Scientist: The target is an archaeal aromatic ring hydroxylase, or possibly one domain of it: MVKEEEVWKVLRGIVDPEIGANLVDLGLIYEVRVDNGKDIYVKMTLTIPGCPLMNVLPAMVEEKLSQLEGVGKITVQLTFDPPWTPDRMSKELRELYGW

The starting antibody Fv, numbered sequentially along each chain, is: VH: EVQLQESGPSLVKPSQTLSLTCSVTGDSVRRRDNSWIRKFPGNKLEYMGYIYPFGSTNYHPSLKSRISITRDTSKNQYYLQLNSVTTEDTATYYCARHLYYYWGQGTSVTVSS VL: DIVLTQSPATLSVTPGDSVSLSCRASQSVQNLLHWYQQKSHESPRLLIKYATTLNSGIPSRFSGSGSGTDFTLSINSVETEDFGMYFCQQLYSTPWTFGGGTKLEIK

Computed backbone of the complex, before any changes:
């Protein structure tokens, strides 16, 4: 049975290669849901649209989540509405970059 | 309320450098993507480039060899520098930010000898 | 570069008419397309974000539809303040390109 906290843990292990910080601390994960203990939905964004990562990061998320035991269907939705802002970063990451 | 205002020369001679300033009020220049766009005679709009919160830039490939976009957080401004201008750079120049939710008023620049 | 082709170049209408403006992309831009209005001596105004979402403060007579390569801006019952230029812009791939515009003018 897949729990939401396990999904968040996986997502925190995925790094944006242009920034060098994980997706959760960057605030790129807008929503996580687990249905019926197995089916995973992730809504995510990028720091800016129109970059090569638009196809890469969602695929990495799907790949990493597929390695969870008992996982069913995985849906990763990419959105830019609302646009990402630095306010979405964790407090620790904002302090590191001086915001 | 976020406001953007362009400033700079209205006339530049060919081969010189065009330098424009965007003054931002109501929000920090570091907190959003900040772009320069230009509108040519004939109503053609062209994205020129942006600088975003982490400080990196993206430039239109046709301009990459002669464009620079920078910012000064202490003045809450960002800048366009376009080297080696020609009459084809005659346009109205706009600053815009937050994926173009906000635009400045525009400033007209003529490149002429 | 992704080319956006807007048609028609000029659309002449009487206030009260309903109109549709076309924007076609040279390759898929998914839903990453904005529509702008620009009146004489003004800056562009964002009307529709991400193909279909009405921007805050924009009248409900404006709407957007489409995805992929074919997009439409519709104005239901054109008002006199709606005359001006309309541009589409893709944000799918840099450089972020604009269409050539459609001029909406009074007949």
């Amino acid at each position: 049975m897949v729990k939401e906290e396990e999904v968040w843990k996986v997502l925190r292990g995925i790094v944006d290669p242009e920034i060098g910080a994980n997706l959760v601390d960057l605030g790129l994960i807008y929503e996580v849901r687990v249905d019926n203990g197995k089916d995973i939905y992730v809504k995510m964004t990028l720091t800016i649209p129109g970059c090569p990562l638009m196809n890469v990061l969602p695929a990495m998320v799907e790949e990493k989540l597929s390695q969870l035991e008992g996982v069913g269907k995985i849906t990763v939705q990419l959105t830019f509405d609302p646009p990402w802002t630095p306010d979405r970063m964790s407090k620790e990451l904002r302090e590191l970059y001086g915001w | 309320e976020v406001q953007l205002q362009e400033s700079g020369p209205s006339l530049v001679k060919p081969s010189q450098t065009l330098s424009l300033t965007c003054s931002v009020t109501g929000d920090s220049v570091r907190r959003r993507d900040n772009s320069w766009i230009r509108k040519f005679p004939g109503n053609k709009l062209e994205y020129m480039g942006y600088i975003y919160p982490f400080g990196s830039t993206n430039y239109h490939p046709s301009l990459k060899s002669r464009i620079s976009i920078t910012r000064d957080t202490s003045k809450n401004q960002y800048y366009l520098q376009l080297n080696s201008v020609t009459t084809e750079d005659t346009a109205t120049y706009y600053c815009a930010r937050h994926l173009y939710y906000y635009w400045g008023q525009g400033t007209s620049v003529t490149v002429s000898s | 570069d992704i080319v956006l082709t807007q048609s028609p170049a000029t659309l002449s209408v009487t206030p009260g008419d309903s109109v549709s403006l076309s924007c076609r992309a040279s390759q898929s831009v998914q839903n990453l397309l904005h529509w702008y209005q620009q009146k004489s001596h003004e800056s562009p105004r964002l009307l529709i974000k991400y193909a279909t979402t009405l921007n805050s403060g924009i009248p409900s007579r404006f709407s957007g539809s489409g995805s992929g390569t074919d997009f439409t801006l519709s104005i239901n019952s054109v008002e006199t303040e709606d005359f001006g230029m309309y541009f589409c812009q893709q944000l799918y791939s840099t450089p972020w390109t604009f269409g050539g515009g459609t001029k909406l003018e009074i007949k």

What is the site like?

Colleague: It is mostly loops, including target T47 to G50 and F80 to T85, with some helical residues alongside. The starting antibody has no reliably modelled position on the target. All structures here, and all judgments of whether binding rises, falls or holds, come from computation rather than measurement.

Scientist: What do VH D33W in CDR-H1 and VH F54L in CDR-H2 do together?

Colleague: They underperform in silico. An acid becomes a bulky indole and an aromatic ring becomes a branched chain, but the pose stays uncertain. The starting design remains our template, the best so far.

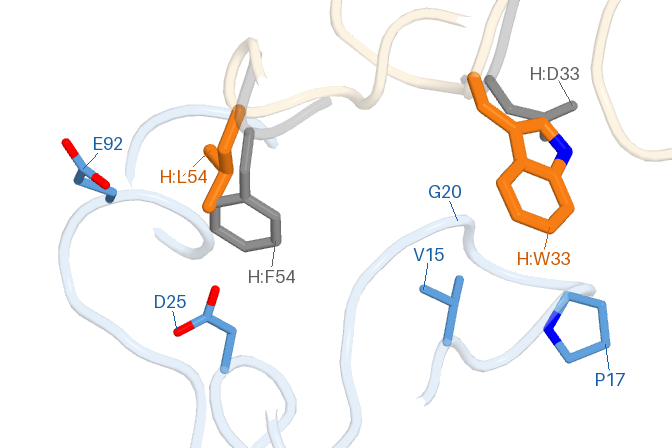
VH D33W and F54L near target P17, G20 and D25, with the old binder laid onto the new pose, old side chains gray, new ones orange and target residues blue. Only one of the repeated predictions is pictured each time, with dashes for its possible hydrogen bonds; the text counts only contacts that most of the models share.

Scientist: And VH R30T with VL T94Y, in CDR-H1 and CDR-L3?

Colleague: That pair is computed to be unfavorable. It removes a positive charge and adds a ring, with no dependable contacts to explain the result.

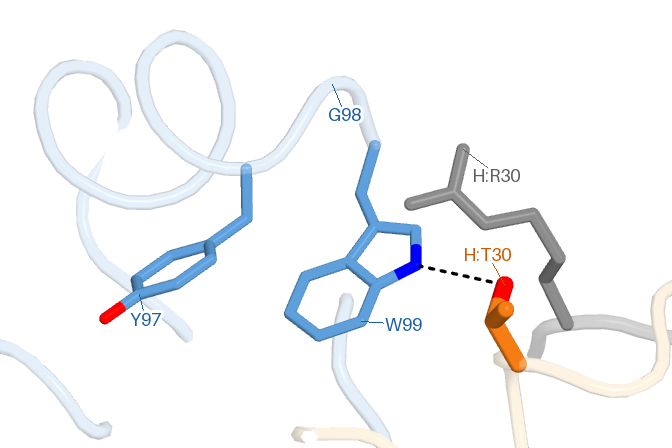
VH R30T beside target Y97, G98 and W99.

Scientist: What about VH D33G alone?

Colleague: It is expected to hurt. Glycine removes the side chain and loosens the backbone, and the placement is still unresolved.

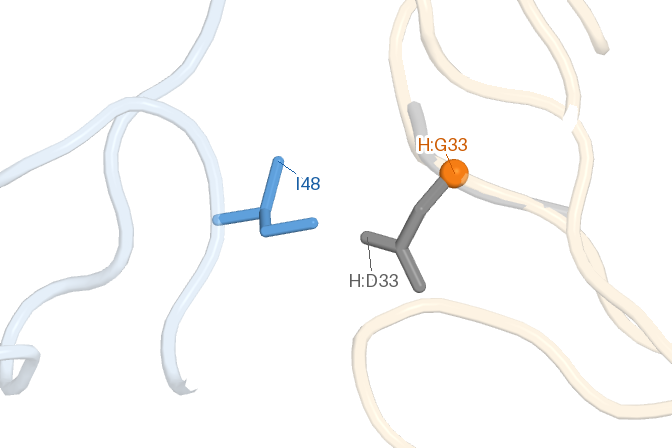
VH D33G beside target I48.

Scientist: How does VH Y50A in CDR-H2 fare with VL T94V?

Colleague: This candidate underperforms in silico. It gives up a large aromatic surface and a threonine hydroxyl, and settles nowhere convincingly.

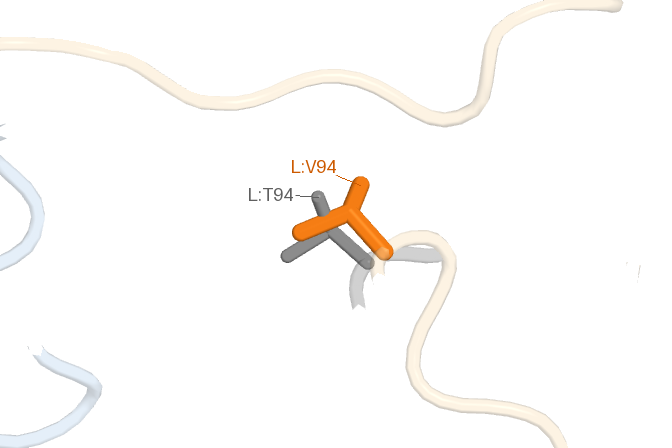
VL T94V, with the old binder laid onto the new pose and no target residue close enough to draw.

Scientist: Suppose VH F54Y joins VL S93I in CDR-L3?

Colleague: The computed effect is unfavorable. One position gains a hydroxyl and the other becomes hydrophobic, without a trustworthy interface emerging.

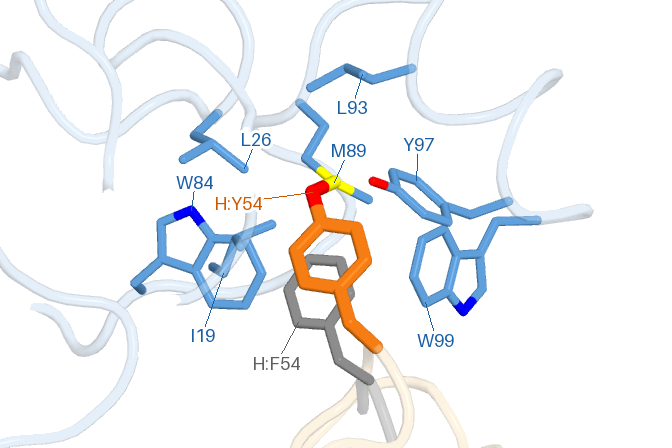
VH F54Y among target I19, W84, M89 and W99.

Scientist: And VH F54L with VL S93N?

Colleague: These are expected to hurt too, and the pose remains doubtful. Every VH F54 change so far has a partner substitution, so its own cost is unknown.

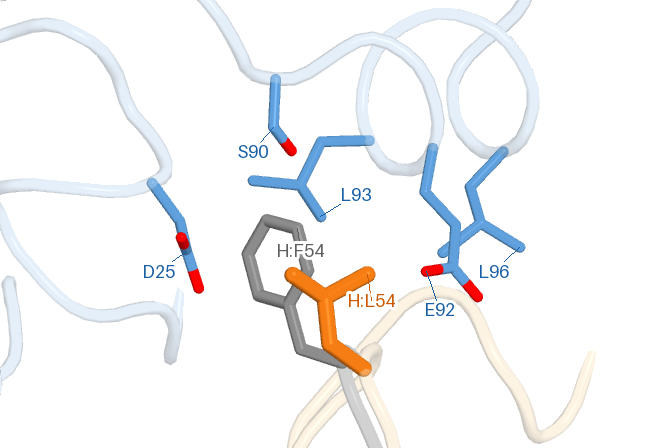
VH F54L near target D25, E92 and L93, with the old binder laid onto the new pose.

Scientist: What does VH R30T do by itself?

Colleague: It underperforms this template in silico. Shortening the arginine to a small polar residue leaves the binding mode undefined.

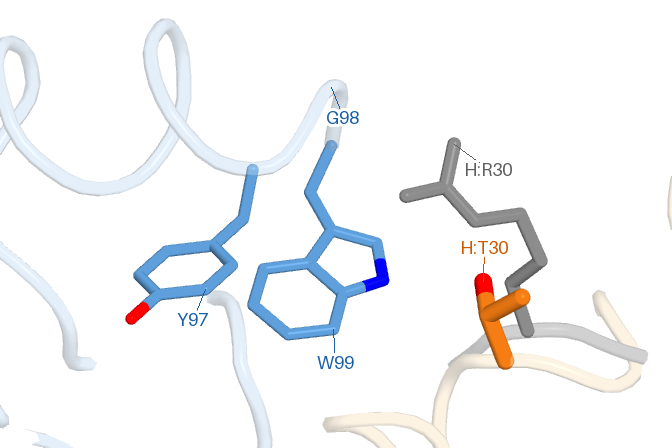
VH R30T near target Y97, G98 and W99.

Scientist: What of VH L99Y in CDR-H3 with VL W96F in CDR-L3?

Colleague: Together they are computed to be unfavorable. One side chain grows while the other shrinks and loses its hydrogen-bond donor, but no credible pose shows what matters.

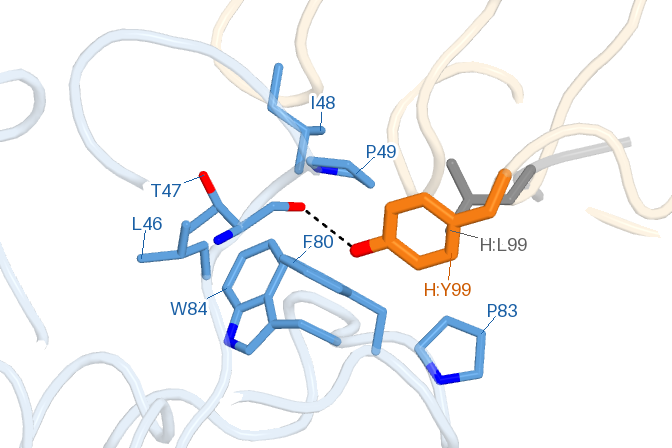
VH L99Y near target I48, P49 and P83.

Scientist: How about VH L99I with VL Q30M in CDR-L1?

Colleague: We expect them to hurt. Leucine's branch moves toward the backbone and an amide becomes a nonpolar thioether, while the contacts stay uncertain.

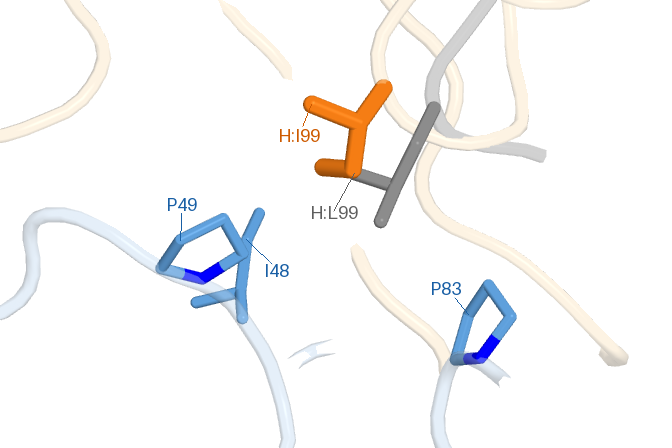
VH L99I beside target I48, P49 and P83.

Scientist: And a charge there, VH L99R?

Colleague: It underperforms in silico. Arginine is costly to bury without a partner, though the model is too unsettled to establish that as the cause.

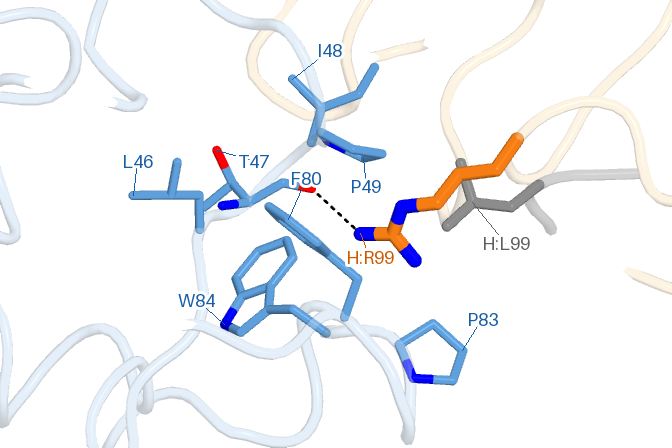
VH L99R near target I48, P49, F80 and P83.

Scientist: What happens with VH R30L?

Colleague: It is computed to be unfavorable. A hydrophobic replacement, like the polar threonine, leaves this template without a firm placement.

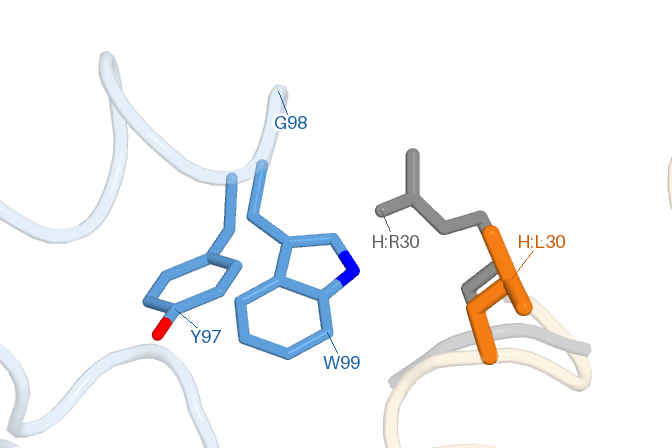
VH R30L beside target Y97, G98 and W99.

Scientist: And VH R30G with its neighbor R31L?

Colleague: Removing both charges this way is expected to hurt. Again no reliable contacts explain it, and the starting design is still the template.

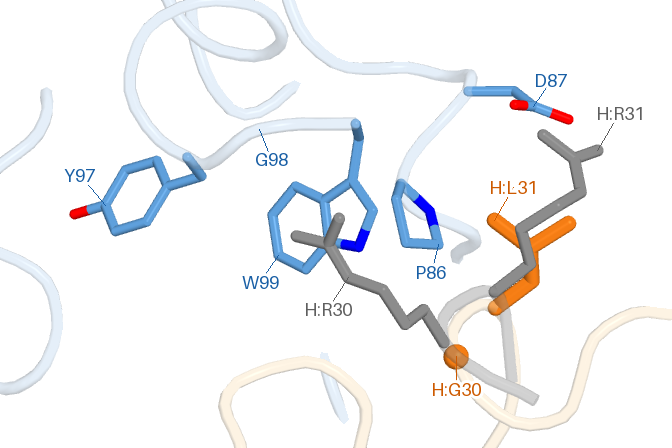
VH R30G and R31L near target P86, D87 and W99.

Scientist: What about VL Y92N and W96Y, both in CDR-L3?

Colleague: This candidate outperforms the template in silico by a wide margin, and replaces it. A well-defined pose appears. VL Y96 hydrogen-bonds to the backbone of target P49, while VL N92 only grazes target G50 and M54.

Tyrosine's hydroxyl can donate to the proline's backbone carbonyl, which may help anchor the loop. The smaller asparagine might also make room, and neither substitution appears alone, so the credit is shared.

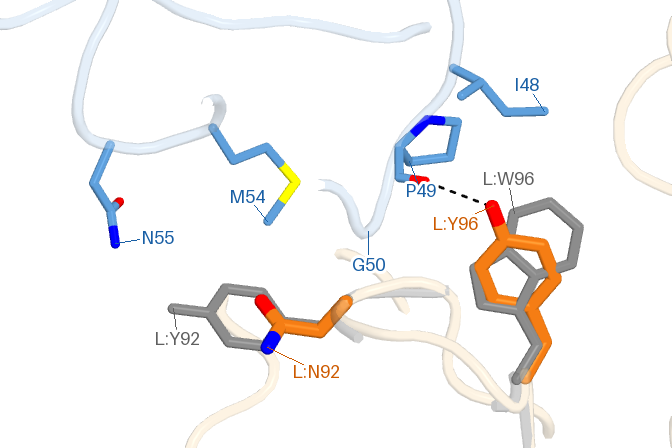
VL Y92N and W96Y beside target P49, G50 and M54.

Scientist: From there, what do VH P53D in CDR-H2 and VL Y50K in CDR-L2 do?

Colleague: They are computed to be strongly unfavorable. VH P53 nestles against target W84, P86 and W99, whereas aspartate instead touches and hydrogen-bonds to target T47. VL Y50 lies against target F80 and D81 and hydrogen-bonds to the F80 backbone. Lysine exchanges all that for a salt bridge to D81.

Elsewhere, VH Y52 gains contact with target I48 and W84, and VL T94 forms a backbone hydrogen bond with target G50. But VH R32, F54 and H98 lose their respective packing against target T85, W99 and P83. The new interactions apparently cannot repay the lost packing, so the template stands.

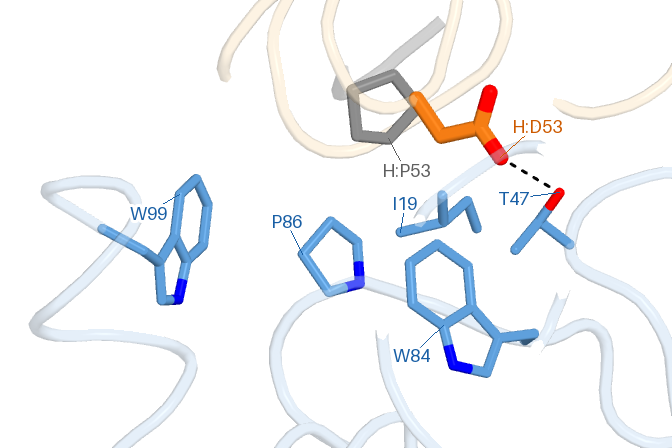
VH P53D among target T47, W84, P86 and W99.

Scientist: What if VH R30T comes with VH R32G in CDR-H1?

Colleague: The pair is expected to help and becomes the template. VH R30 rests on target W99 and hydrogen-bonds to the backbone of target Y97 and G98. Threonine instead hydrogen-bonds with W99, including through backbone. VH G32 gives up the arginine's contact with target T85, and VH H98 comes away from target P83.

A short polar side chain may suit the target's chain end, and glycine may let the loop adjust. Since R30T alone underperforms in the starting design, any benefit it brings probably depends on G32, the altered VL, or both.

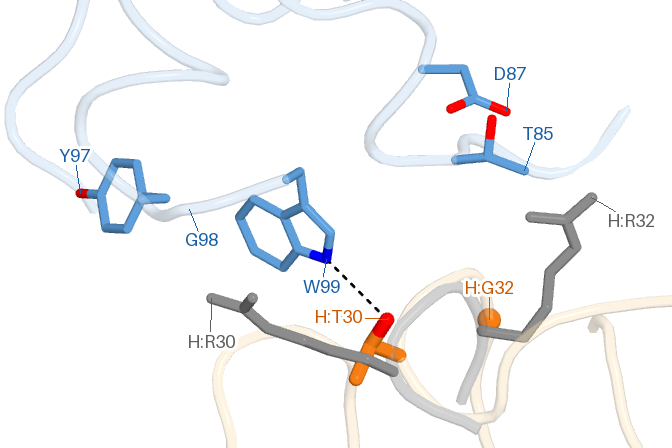
VH R30T and R32G near target T85, Y97, G98 and W99.

Scientist: How do VH D33I and VH Y101D, in CDR-H1 and CDR-H3, fare?

Colleague: They underperform badly in silico and are not kept. In the template, VH D33 touches target I48, and VH Y101 hydrogen-bonds to target D81 while covering P83. With both replaced, the pose is no longer dependable. An aspartate near D81 could be repelled, and it offers no ring for the proline, but D33I may contribute too.

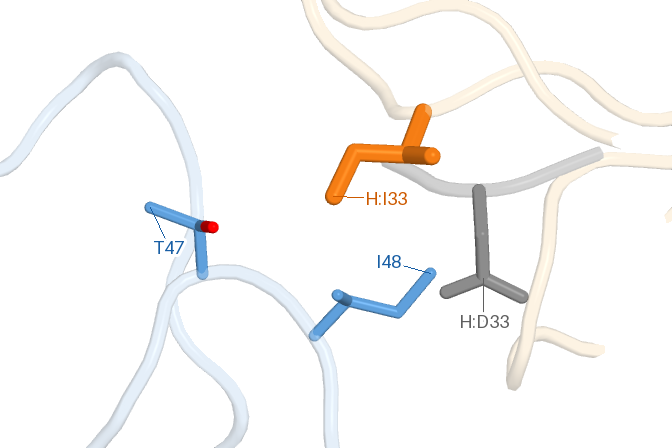
VH D33I beside target T47 and I48.

Scientist: And VH Y52H in CDR-H2?

Colleague: It is computed to be favorable, so it enters the template. Tyrosine sits against target T47 and I48. Histidine keeps both contacts and adds a hydrogen bond to T47. This is a lone substitution, so the gain is its own, plausibly because the smaller ring offers a well-placed nitrogen without sacrificing packing.

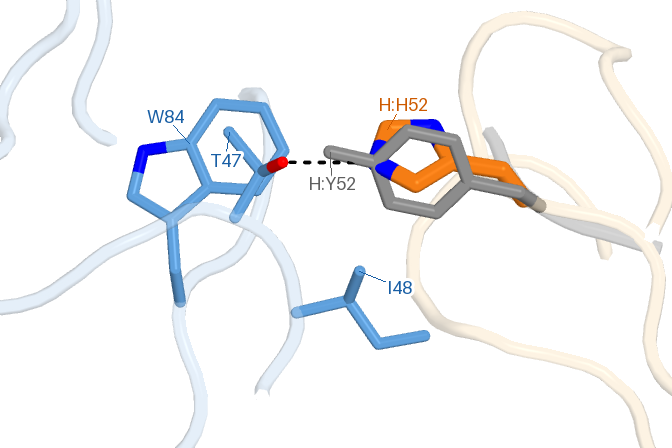
VH Y52H beside target T47, I48 and W84.

Scientist: What about VH L99F with VH Y101F, both in CDR-H3?

Colleague: They are expected to hurt considerably. VH F99 meets the same target residues as leucine: I48, P49 and P83. VH F101 still covers P83 but has no hydroxyl to bond with target D81. Meanwhile VH D33 loses contact with I48, and VL Y96 stops packing against P49. The bulkier F99 may displace its neighbors, although that cannot be separated from the missing hydrogen bond. The template is unchanged.

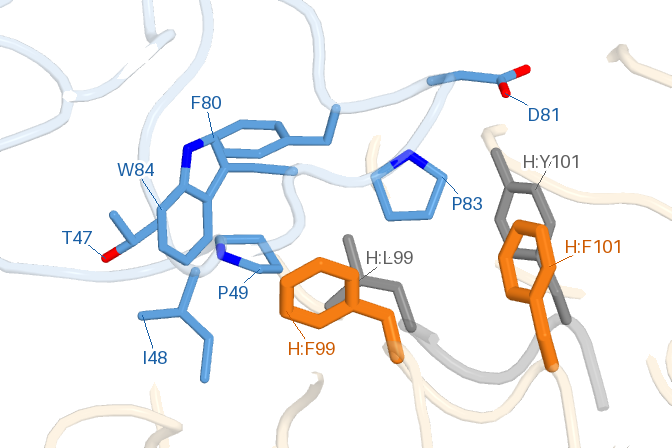
VH L99F and Y101F near target I48, P49, D81 and P83.

Scientist: Which design is best overall?

Colleague: The one carrying VH R30T, R32G and Y52H with VL Y92N and W96Y. It far outperforms the start in silico, and its predicted interface is well defined: VH: EVQLQESGPSLVKPSQTLSLTCSVTGDSVTRGDNSWIRKFPGNKLEYMGYIHPFGSTNYHPSLKSRISITRDTSKNQYYLQLNSVTTEDTATYYCARHLYYYWGQGTSVTVSS VL: DIVLTQSPATLSVTPGDSVSLSCRASQSVQNLLHWYQQKSHESPRLLIKYATTLNSGIPSRFSGSGSGTDFTLSINSVETEDFGMYFCQQLNSTPYTFGGGTKLEIK

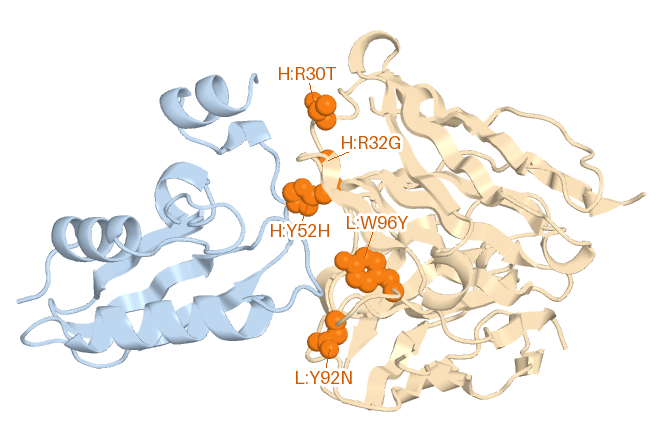
The final complex, with the target pale blue, the binder pale orange and side chains that differ from the start as orange spheres.

Scientist: So what does this target want from a binder?

Colleague: The predictions favor close packing supported by well-placed polar groups. Target I48, P49 and P83 take an aliphatic side chain at VH L99, with VH D33, VH Y50 and VL L91 around it. Nonpolar rings at VH P53 and F54 cover the patch around target W84, and VL L32 meets target M54 and F80.

Tyrosines at VL 96, VL 50 and VH 101 both pack and hydrogen-bond, reaching the target's P49 backbone, F80 backbone and D81 side chain respectively. VH H52 does the same for target T47, and the small, polar VH T30 for target W99. Positive charges at VH R31 and framework VL K49 pair with target D87 and D81.

The predictions discourage trading packed rings for charges, and enlarging VH L99 while removing the VH Y101 hydroxyl. Those warnings come from paired substitutions, so they are firmer for the combinations than for any single position.